Antibody mutations at an interface with the PhiH1 repressor-like protein

The target was the PhiH1 repressor-like protein from Halobacteria: MDESTTDASDEPAAETESENEAEQETDAEWMDPADKPILEFLQSEDAFEPSQLDEAGLCPGNFGAYRCRELTKYGLLNNPMTGVYEVSERGEQYLDGELDPSELEPDE

The starting antibody Fv, numbered sequentially along each chain, was: VH: QVQLVQSGAEVKKPGASVKVSCKASGYTFTNNYIHWVRQAPGQGLEWMGYINTKSGTTKYNEKFRGKATMTSDTSASTAYMELSSLRSDDTAVYYCARYDPKEEDLLYWGQGTTVTVSS VL: DIVMTQSPSTLSASVGDRVTITCKASQDIDDYLAWYQQKPGKAPKLLISDANKLASGVPSRFSGSGSGTEFTLTISSLQPDDFATYFCQQSSKLPMTFGQGTKLEIK

Predicted structure:
């Protein structure tokens, strides 16, 4: 994974070798790097469908749909209707830095 | 068994307000969404919005923003919708409905509440 | 808003007929489409979700098909209980919107 600028202020990157910069690319092992951008998008937009993530350039629509289901299982999204998602109270807490997502368990 | 029972019919004058209730039974009321749908006489269905019954978080169809206010009371297992500044074109049947994850749509509907606005 | 257009607006048919009702979306909604049946004085009843998934307890003579912008509801052999108004509804984008309805009447 090239260092293509992540410029993310929350992860200032120094040059590292091998696979190592990927070790902390997410806030929990179950998470994908797309999850936080998805949560931020849904919080700041009325984006209720995974296809809107594709339109916004965040991820392919089918991958976004998969991640939205996973985020729902871990309680960071709510699913008010088929194809519709919104950020949950726990999702808001996560984005505010008030919740450690590594402690979450998935609902089956 | 899941059941949604709505309050009775209302007749109001223009300018008044009305609060429709939707009492749920047969499931855990919290961690669910109640949708509101209206149907004017002889017309189709219009989605008005939904409420998360645990958090009170709402999403409105923009057409009804400022007209409708959705709330819930978890201790009473009841969702409410208040319509303000009623006009004659607010005359309709108002339904509450619950999303069912297994059917992936609005499976459970209240019986409807007729609101009639006449001068 | 996504406009859902049903055709025909009124359909006359006899018991035993095959009936097809169409629904067209003003933009691509994938398969996020439901069909409802409504009888006078009653709440809508869910028939089909996800364009083609038959809801529990709905007779198998009902079927749905389509994706993208064009969808159909088919009743393979019309029964007396099927005379009602039918609505399609999209959930691809908020606000969720319904078609104007198709009234199925006895001929």
């Amino acid at each position: 994974m090239d260092e293509s600028t992540t410029d993310a202020s929350d992860e200032p990157a120094a040059e590292t070798e091998s696979e190592n910069e990927a070790e902390q690319e997410t806030d929990a092992e179950w998470m994908d790097p797309a999850d936080k951008p998805i949560l931020e998008f849904l919080q700041s937009e009325d984006a209720f469908e995974p296809s809107q993530l594709d339109e916004a350039g965040l991820c392919p629509g089918n991958f976004g749909a998969y991640r939205c289901r996973e985020l729902t299982k871990y309680g960071l999204l709510n699913n008010p209707m088929t194809g519709v998602y919104e950020v949950s109270e726990r999702g808001e807490q996560y984005l505010d830095g008030e919740l450690d997502p590594s402690e979450l368990e998935p609902d089956e | 068994q899941v059941q949604l029972v709505q309050s009775g019919a209302e007749v109001k004058k223009p300018g008044a307000s009305v609060k429709v209730s939707c009492k749920a039974s047969g499931y855990t009321f919290t961690n669910n969404y109640i949708h509101w749908v209206r149907q004017a006489p002889g017309q189709g269905l219009e989605w008005m919005g939904y409420i998360n019954t645990k958090s009170g978080t709402t999403k409105y169809n923009e057409k009804f923003r400022g007209k409708a206010t959705m709330t819930s009371d978890t201790s009473a297992s009841t969702a409410y919708m208040e319509l303000s500044s009623l006009r004659s074109d607010d005359t309709a049947v108002y339904y509450c409905a619950r999303y069912d994850p297994k059917e992936e749509d609005l499976l459970y509907w209240g019986q409807g509440t007729t609101v009639t606005v006449s001068s | 808003d996504i406009v859902m257009t049903q055709s025909p607006s009124t359909l006359s048919a006899s018991v035993g007929d095959r009936v097809t009702i169409t629904c067209k979306a003003s933009q691509d909604i994938d398969d996020y489409l439901a069909w409802y049946q409504q009888k006078p004085g009653k709440a809508p009843k869910l028939l089909i979700s996800d364009a083609n998934k038959l809801a529990s307890g709905v007779p198998s003579r009902f079927s749905g098909s389509g994706s993208g912008t064009e969808f159909t509801l088919t009743i393979s052999s019309l029964q007396p209980d099927d005379f009602a108004t039918y609505f399609c509804q999209q959930s691809s984008k908020l606000p969720m919107t319904f078609g104007q309805g198709t009234k199925l009447e006895i001929k």

None of these antibodies was made or assayed, and all structures and binding effects are predictions.

The first round combined heavy-chain His35Gln with light-chain Met96Leu. Both original residues lay against target Met81, and the histidine also hydrogen-bonded to the backbone of target Pro80. The pair was predicted to be deleterious, and the starting design remained the parent sequence. No reliable binding pose emerged, though reshaping two neighbours of target Met81 may have loosened the fit around it.

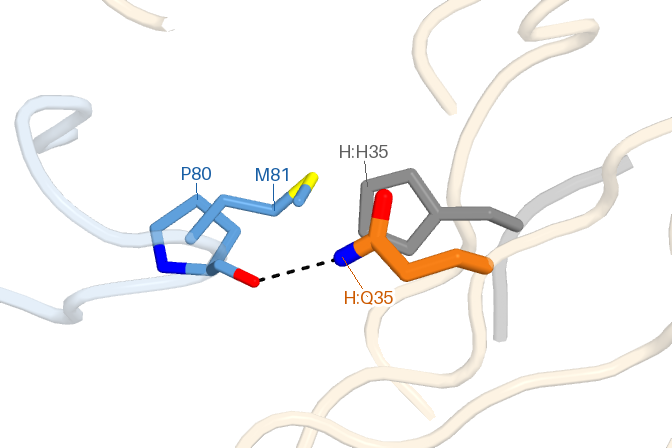
Heavy-chain His35Gln beside target Pro80 and Met81, with the old side chain gray, the new one orange and the target residues blue. Throughout, dashed lines are the polar contacts of just the one model drawn; the discussion ignores those that don't recur across predictions.

Round two introduced heavy-chain Asn52Arg with light-chain Ser91Phe and Met96Ile. The asparagine had grazed target Asn78 and Glu86, the serine and methionine had contacted target Met81, and the serine had hydrogen-bonded to the backbone of target Thr82. The variant was inferior by the score and was dropped. Its placement was uncertain, so crowding by the much larger phenylalanine was only one possible cause.

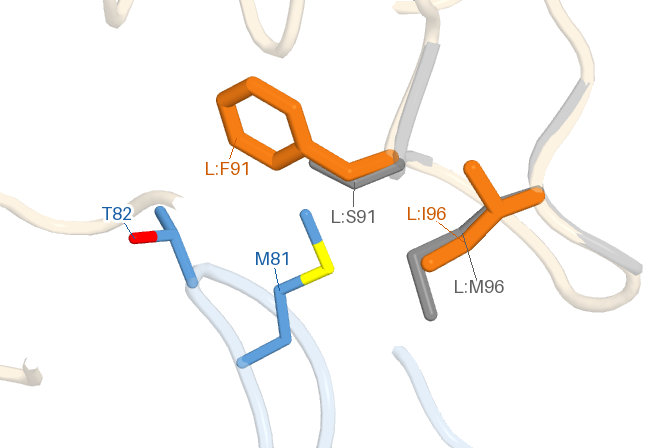
Light-chain Ser91Phe and Met96Ile, superimposed on the parent pose, near target Met81 and Thr82.

Round three paired heavy-chain Glu104Met with light-chain Tyr32Phe. The glutamate's backbone had hydrogen-bonded to target Thr82, while the tyrosine had rested on target Thr82 and Gly83. The modelled interaction got weaker, and neither mutation was kept. Both removed polar groups, but without a dependable pose the contacts offered no explanation.

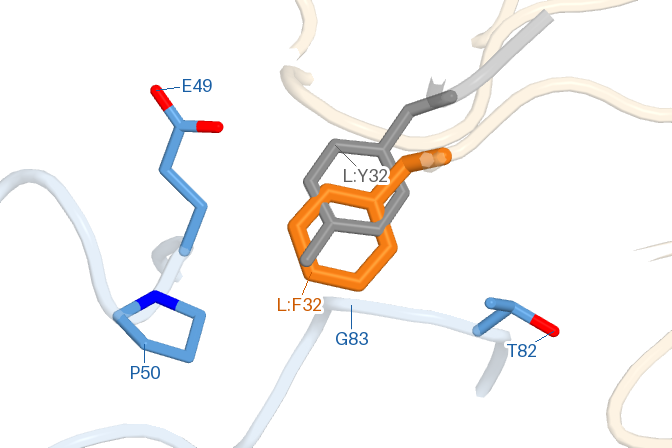
Light-chain Tyr32Phe with target Glu49, Pro50, Thr82 and Gly83.

In round four, heavy-chain Thr57Lys accompanied light-chain Lys93Arg. The threonine had made no lasting contact, and the light-chain lysine had lain against target Glu49. The combination was predicted to be beneficial and became the parent sequence. Heavy-chain Lys57 now reached target Glu86, and light-chain Arg93 formed salt bridges with target Glu49 and Glu55. Long, positively charged side chains probably suited this acidic surface.

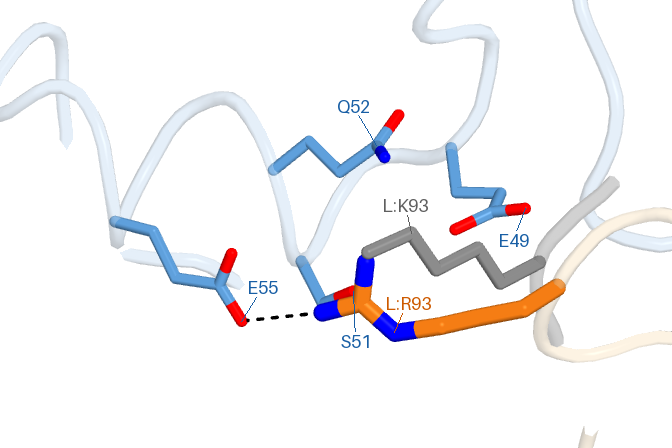
Light-chain Lys93Arg with target Glu49, Ser51, Gln52 and Glu55.

Round five tried heavy-chain Glu104Tyr and Asp105Leu. The glutamate had bonded through its backbone to target Thr82, and the aspartate had brushed target Met81 and Thr82. The pair was predicted to be neutral and was not retained. The tyrosine preserved the backbone hydrogen bond, which requires no particular side chain, and the leucine only skimmed target Thr82. Neither acidic group appeared essential in this setting.

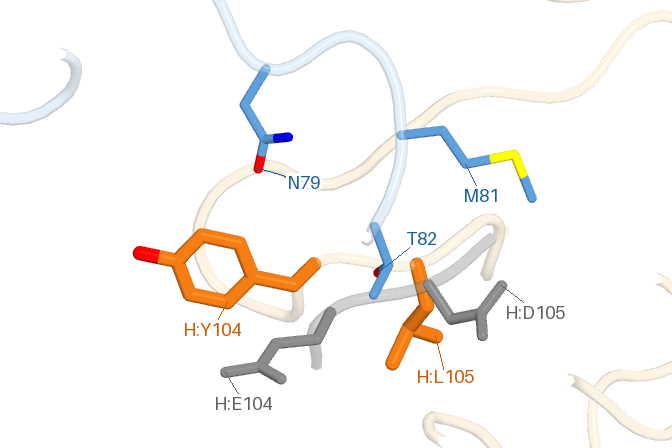
Heavy-chain Glu104Tyr and Asp105Leu near target Asn79, Met81 and Thr82.

Round six brought heavy-chain Asn32His, at a position without steady contact, and light-chain Ser91Gly, at the serine that touched target Met81 and bonded to the backbone of target Thr82. The variant was superior by the score and was carried forward. The histidine stayed clear of the target, and the glycine made only glancing contacts. Elsewhere, heavy-chain Tyr99 gained a hydrogen bond to the backbone of target Thr82 and light-chain Leu94 met target Met81, while heavy-chain Lys57 and Leu106 lost their packing. Removing the serine side chain may have let the target loop settle differently, although neither mutation was tried alone.

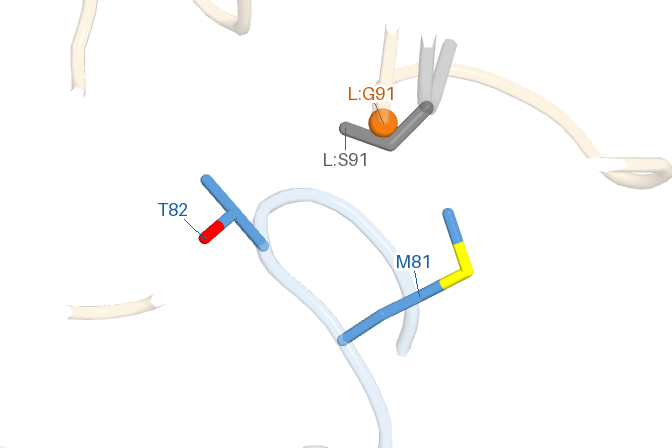
Light-chain Ser91Gly beside target Met81 and Thr82.

Light-chain Tyr32Asn and Leu94Phe made up round seven. The tyrosine had covered target Thr82 and Gly83, and the leucine target Met81 and Val84. The modelled interaction became much weaker, and the parent sequence stood. The variant could not be placed with confidence. A rigid phenyl ring may have been too bulky at light-chain position 94, but the asparagine could also have contributed.

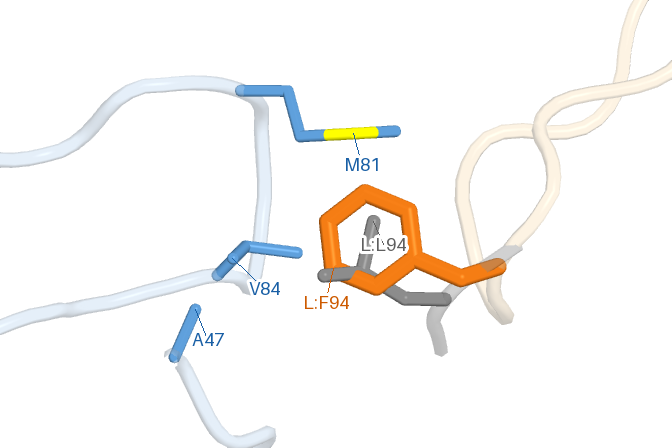
Light-chain Leu94Phe with target Ala47, Met81 and Val84.

Round eight combined heavy-chain Tyr50Phe and Asp105Val with light-chain Leu94Pro. The tyrosine had contacted target Pro80 and hydrogen-bonded to target Glu86, the aspartate had grazed target Thr82, and the leucine had lain against target Met81 and Val84. Predicted to be beneficial, all three entered the parent sequence.

The pose shifted. Heavy-chain Phe50 nestled among target Phe48, Pro80, Met81 and Val84, light-chain Pro94 met target Glu49, Met81 and Val84, and the new valine had no steady partner. Heavy-chain Trp47 reached target Met81, and heavy-chain Asn52 took up a hydrogen bond to target Glu86. In exchange, heavy-chain Tyr33 lost its packing against target Glu86, while target Thr82 lost packing from heavy-chain Tyr99 and its bond to the backbone of heavy-chain Glu104. Shedding the hydroxyl plausibly let the ring occupy a more hydrophobic site, though the proline may also have driven the shift.

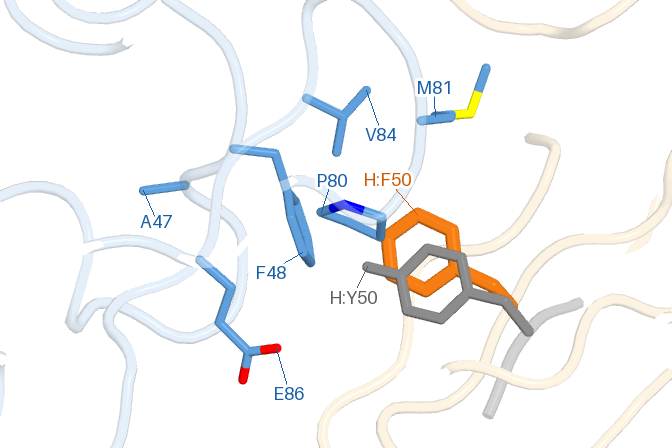
Heavy-chain Tyr50Phe with target Phe48, Pro80, Met81, Val84 and Glu86.

Round nine introduced heavy-chain Phe50Arg, Tyr99Arg and Pro101Ile. The phenylalanine had occupied that hydrophobic site, and the proline had brushed target Asn79. The tyrosine had lain on target Pro80 and Met81 while hydrogen-bonding to the backbone and side chain of target Thr82. The set was predicted to be strongly deleterious and was discarded. No trustworthy pose was found, but putting charged groups in place of aromatic rings on a nonpolar patch would be expected to carry a desolvation cost.

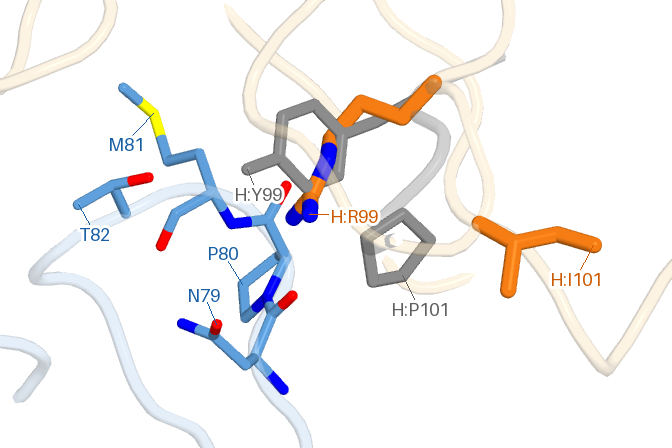
Heavy-chain Tyr99Arg and Pro101Ile, superimposed on the parent pose, near target Asn79, Pro80, Met81 and Thr82.

In round ten, heavy-chain Tyr99Ile replaced the same tyrosine, and heavy-chain Glu104His replaced a residue in light contact with target Thr82. The variant was far inferior by the score and was rejected. The histidine touched target Met81 and hydrogen-bonded to target Thr82 and the backbone of target Asn79. However, the isoleucine scarcely reached target Pro80 and Met81, and heavy-chain His35 lost its hold on both. The new contacts apparently could not make up for these losses.

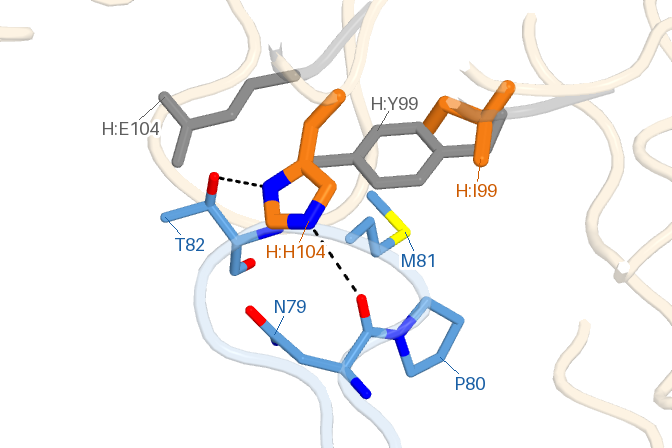
Heavy-chain Tyr99Ile and Glu104His with target Asn79, Pro80, Met81 and Thr82.

Round eleven paired heavy-chain Pro101Lys with light-chain Tyr32Thr. The proline had just reached target Asn79, and the tyrosine had rested on target Thr82. The modelled interaction got stronger, and both mutations were adopted. The lysine lay along target Asn79, and heavy-chain Glu104 gained a hydrogen bond to target Thr82. The new threonine made no steady contact, and light-chain Pro94 parted from target Met81. The heavy-chain gains seemed to outweigh the light-chain losses, and the tyrosine ring was evidently dispensable here.

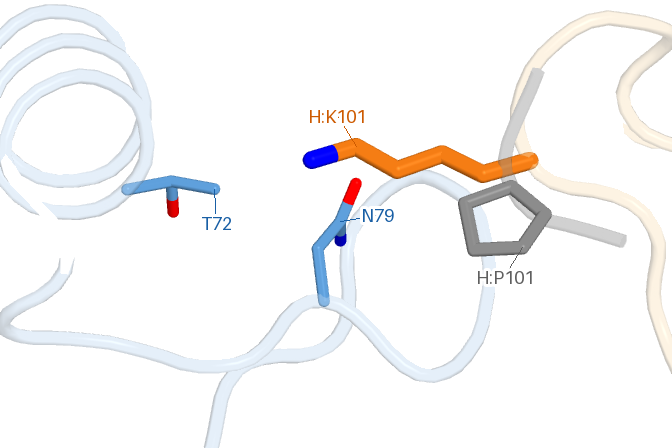
Heavy-chain Pro101Lys near target Thr72 and Asn79.

Round twelve combined heavy-chain Lys102Ser with light-chain Asp31Ser and Ser92Asp. Of the original residues, only the serine even grazed the target, at Thr82. The mutations were predicted to be neutral and were left behind. Contacts at these positions were unchanged, as might be expected at the rim of an interface.

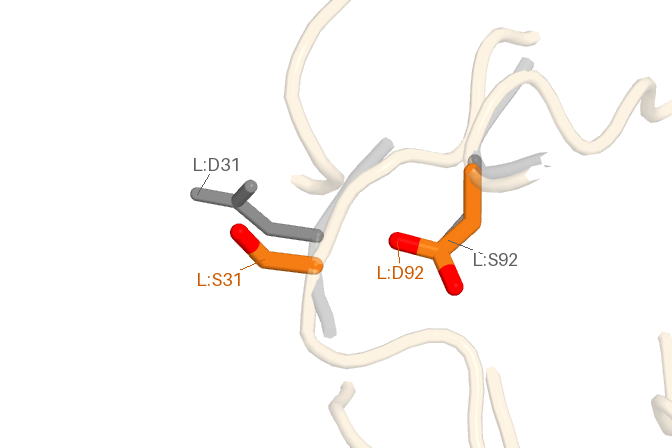
Light-chain Ser92Asp and Asp31Ser, with no target residue near enough to be drawn.

Heavy-chain Glu103Arg and light-chain Asn52Ser, in round thirteen, replaced residues without persistent target contacts. The modelled interaction stayed about the same, and the parent sequence was retained. Neither new residue engaged the target, suggesting that positive charge offered little without an acidic partner in reach.

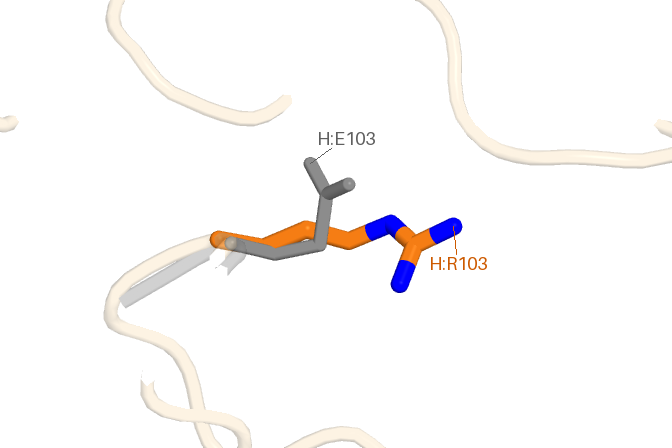
Heavy-chain Glu103Arg, with no target residue close enough to appear.

Round fourteen joined heavy-chain Lys57Asp to the light-chain reversion Pro94Leu. By then the lysine hydrogen-bonded to the backbones of target Leu42 and Ser44 and lay against target Glu45, Phe48 and Glu86. The proline contacted target Glu49 and Val84. The pair was predicted to be highly deleterious and was not kept. The aspartate lost the lysine's contacts, heavy-chain Trp47 and Phe50 left target Met81, and the latter also left target Phe48. The leucine touched target Phe48, Met81 and Val84 and bonded through its backbone to target Glu49, while heavy-chain Tyr33 and light-chain Thr32 gained packing. A short acidic side chain facing glutamates was the likelier cause, although the leucine may have displaced its neighbours.

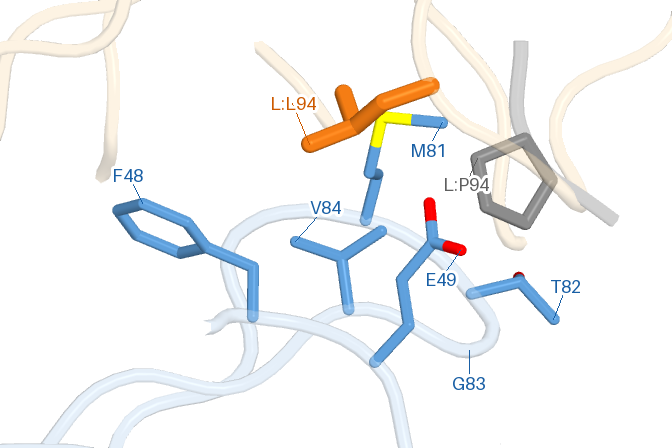
Light-chain Pro94Leu with target Phe48, Glu49, Met81 and Val84.

Round fifteen tried heavy-chain Tyr99Trp with light-chain Gly91Ala. The tyrosine had covered target Pro80 and Met81 and hydrogen-bonded to target Thr82, which the glycine only brushed. The variant was inferior by the score and was set aside. Tryptophan kept the packing but lost the hydrogen bonds. Heavy-chain Ser55, Lys101 and Glu104 also lost their interactions with target Glu86, Asn79 and Thr82, respectively. The tyrosine hydroxyl probably mattered, though added bulk at either position could have disturbed the fit.

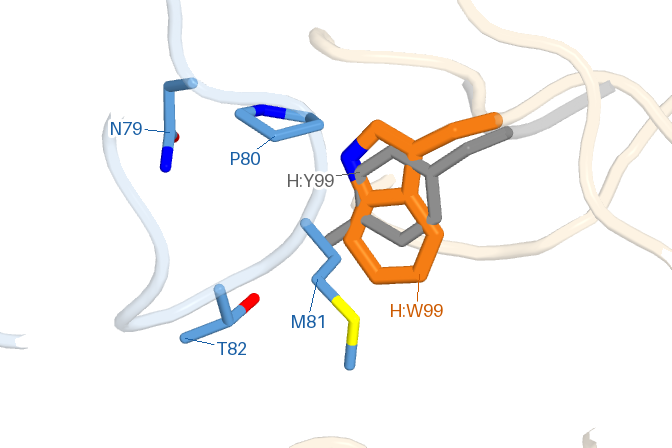
Heavy-chain Tyr99Trp beside target Asn79, Pro80, Met81 and Thr82.

The best design overall was the parent sequence established in round eleven: VH: QVQLVQSGAEVKKPGASVKVSCKASGYTFTNHYIHWVRQAPGQGLEWMGFINTKSGKTKYNEKFRGKATMTSDTSASTAYMELSSLRSDDTAVYYCARYDKKEEVLLYWGQGTTVTVSS VL: DIVMTQSPSTLSASVGDRVTITCKASQDIDDTLAWYQQKPGKAPKLLISDANKLASGVPSRFSGSGSGTEFTLTISSLQPDDFATYFCQQGSRPPMTFGQGTKLEIK

It carried heavy-chain Asn32His, Tyr50Phe, Thr57Lys, Pro101Lys and Asp105Val, with light-chain Tyr32Thr, Ser91Gly, Lys93Arg and Leu94Pro. It was far superior to the starting design by the score, and its interface was predicted with moderate confidence.

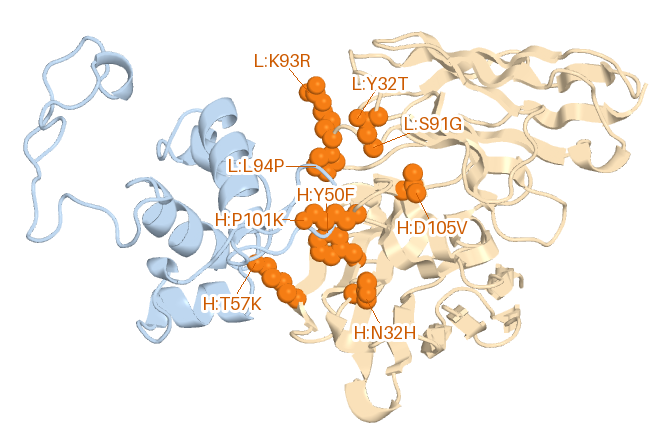
The final complex, with the target pale blue, the antibody pale orange and the side chains that differ from the start as orange spheres.

The predictions favored a close, largely nonpolar enclosure for target Pro80, Met81 and Val84, built from heavy-chain Tyr33, His35, Trp47, Phe50 and Tyr99 and light-chain Pro94 and Met96. Tyrosine at heavy-chain position 99 supplied both packing and hydrogen bonds, and glycine appeared to suit light-chain position 91. Around this core, they favored hydrogen-bond donors at heavy-chain positions 33, 52 and 55 for target Glu86, and heavy-chain lysines at 54, 57 and 59 facing target glutamates. Heavy-chain Lys101 and Glu104 added contacts with target Asn79 and Thr82.

Because mutations always came in groups, the cautions for individual positions remained inferences. The predictions disfavored variants that replaced heavy-chain His35 or Tyr99 or light-chain Met96, put arginine in the nonpolar core, made heavy-chain position 57 acidic, enlarged light-chain residue 91 or placed phenylalanine at light-chain position 94. Changing charges beyond the target's reach made little predicted difference.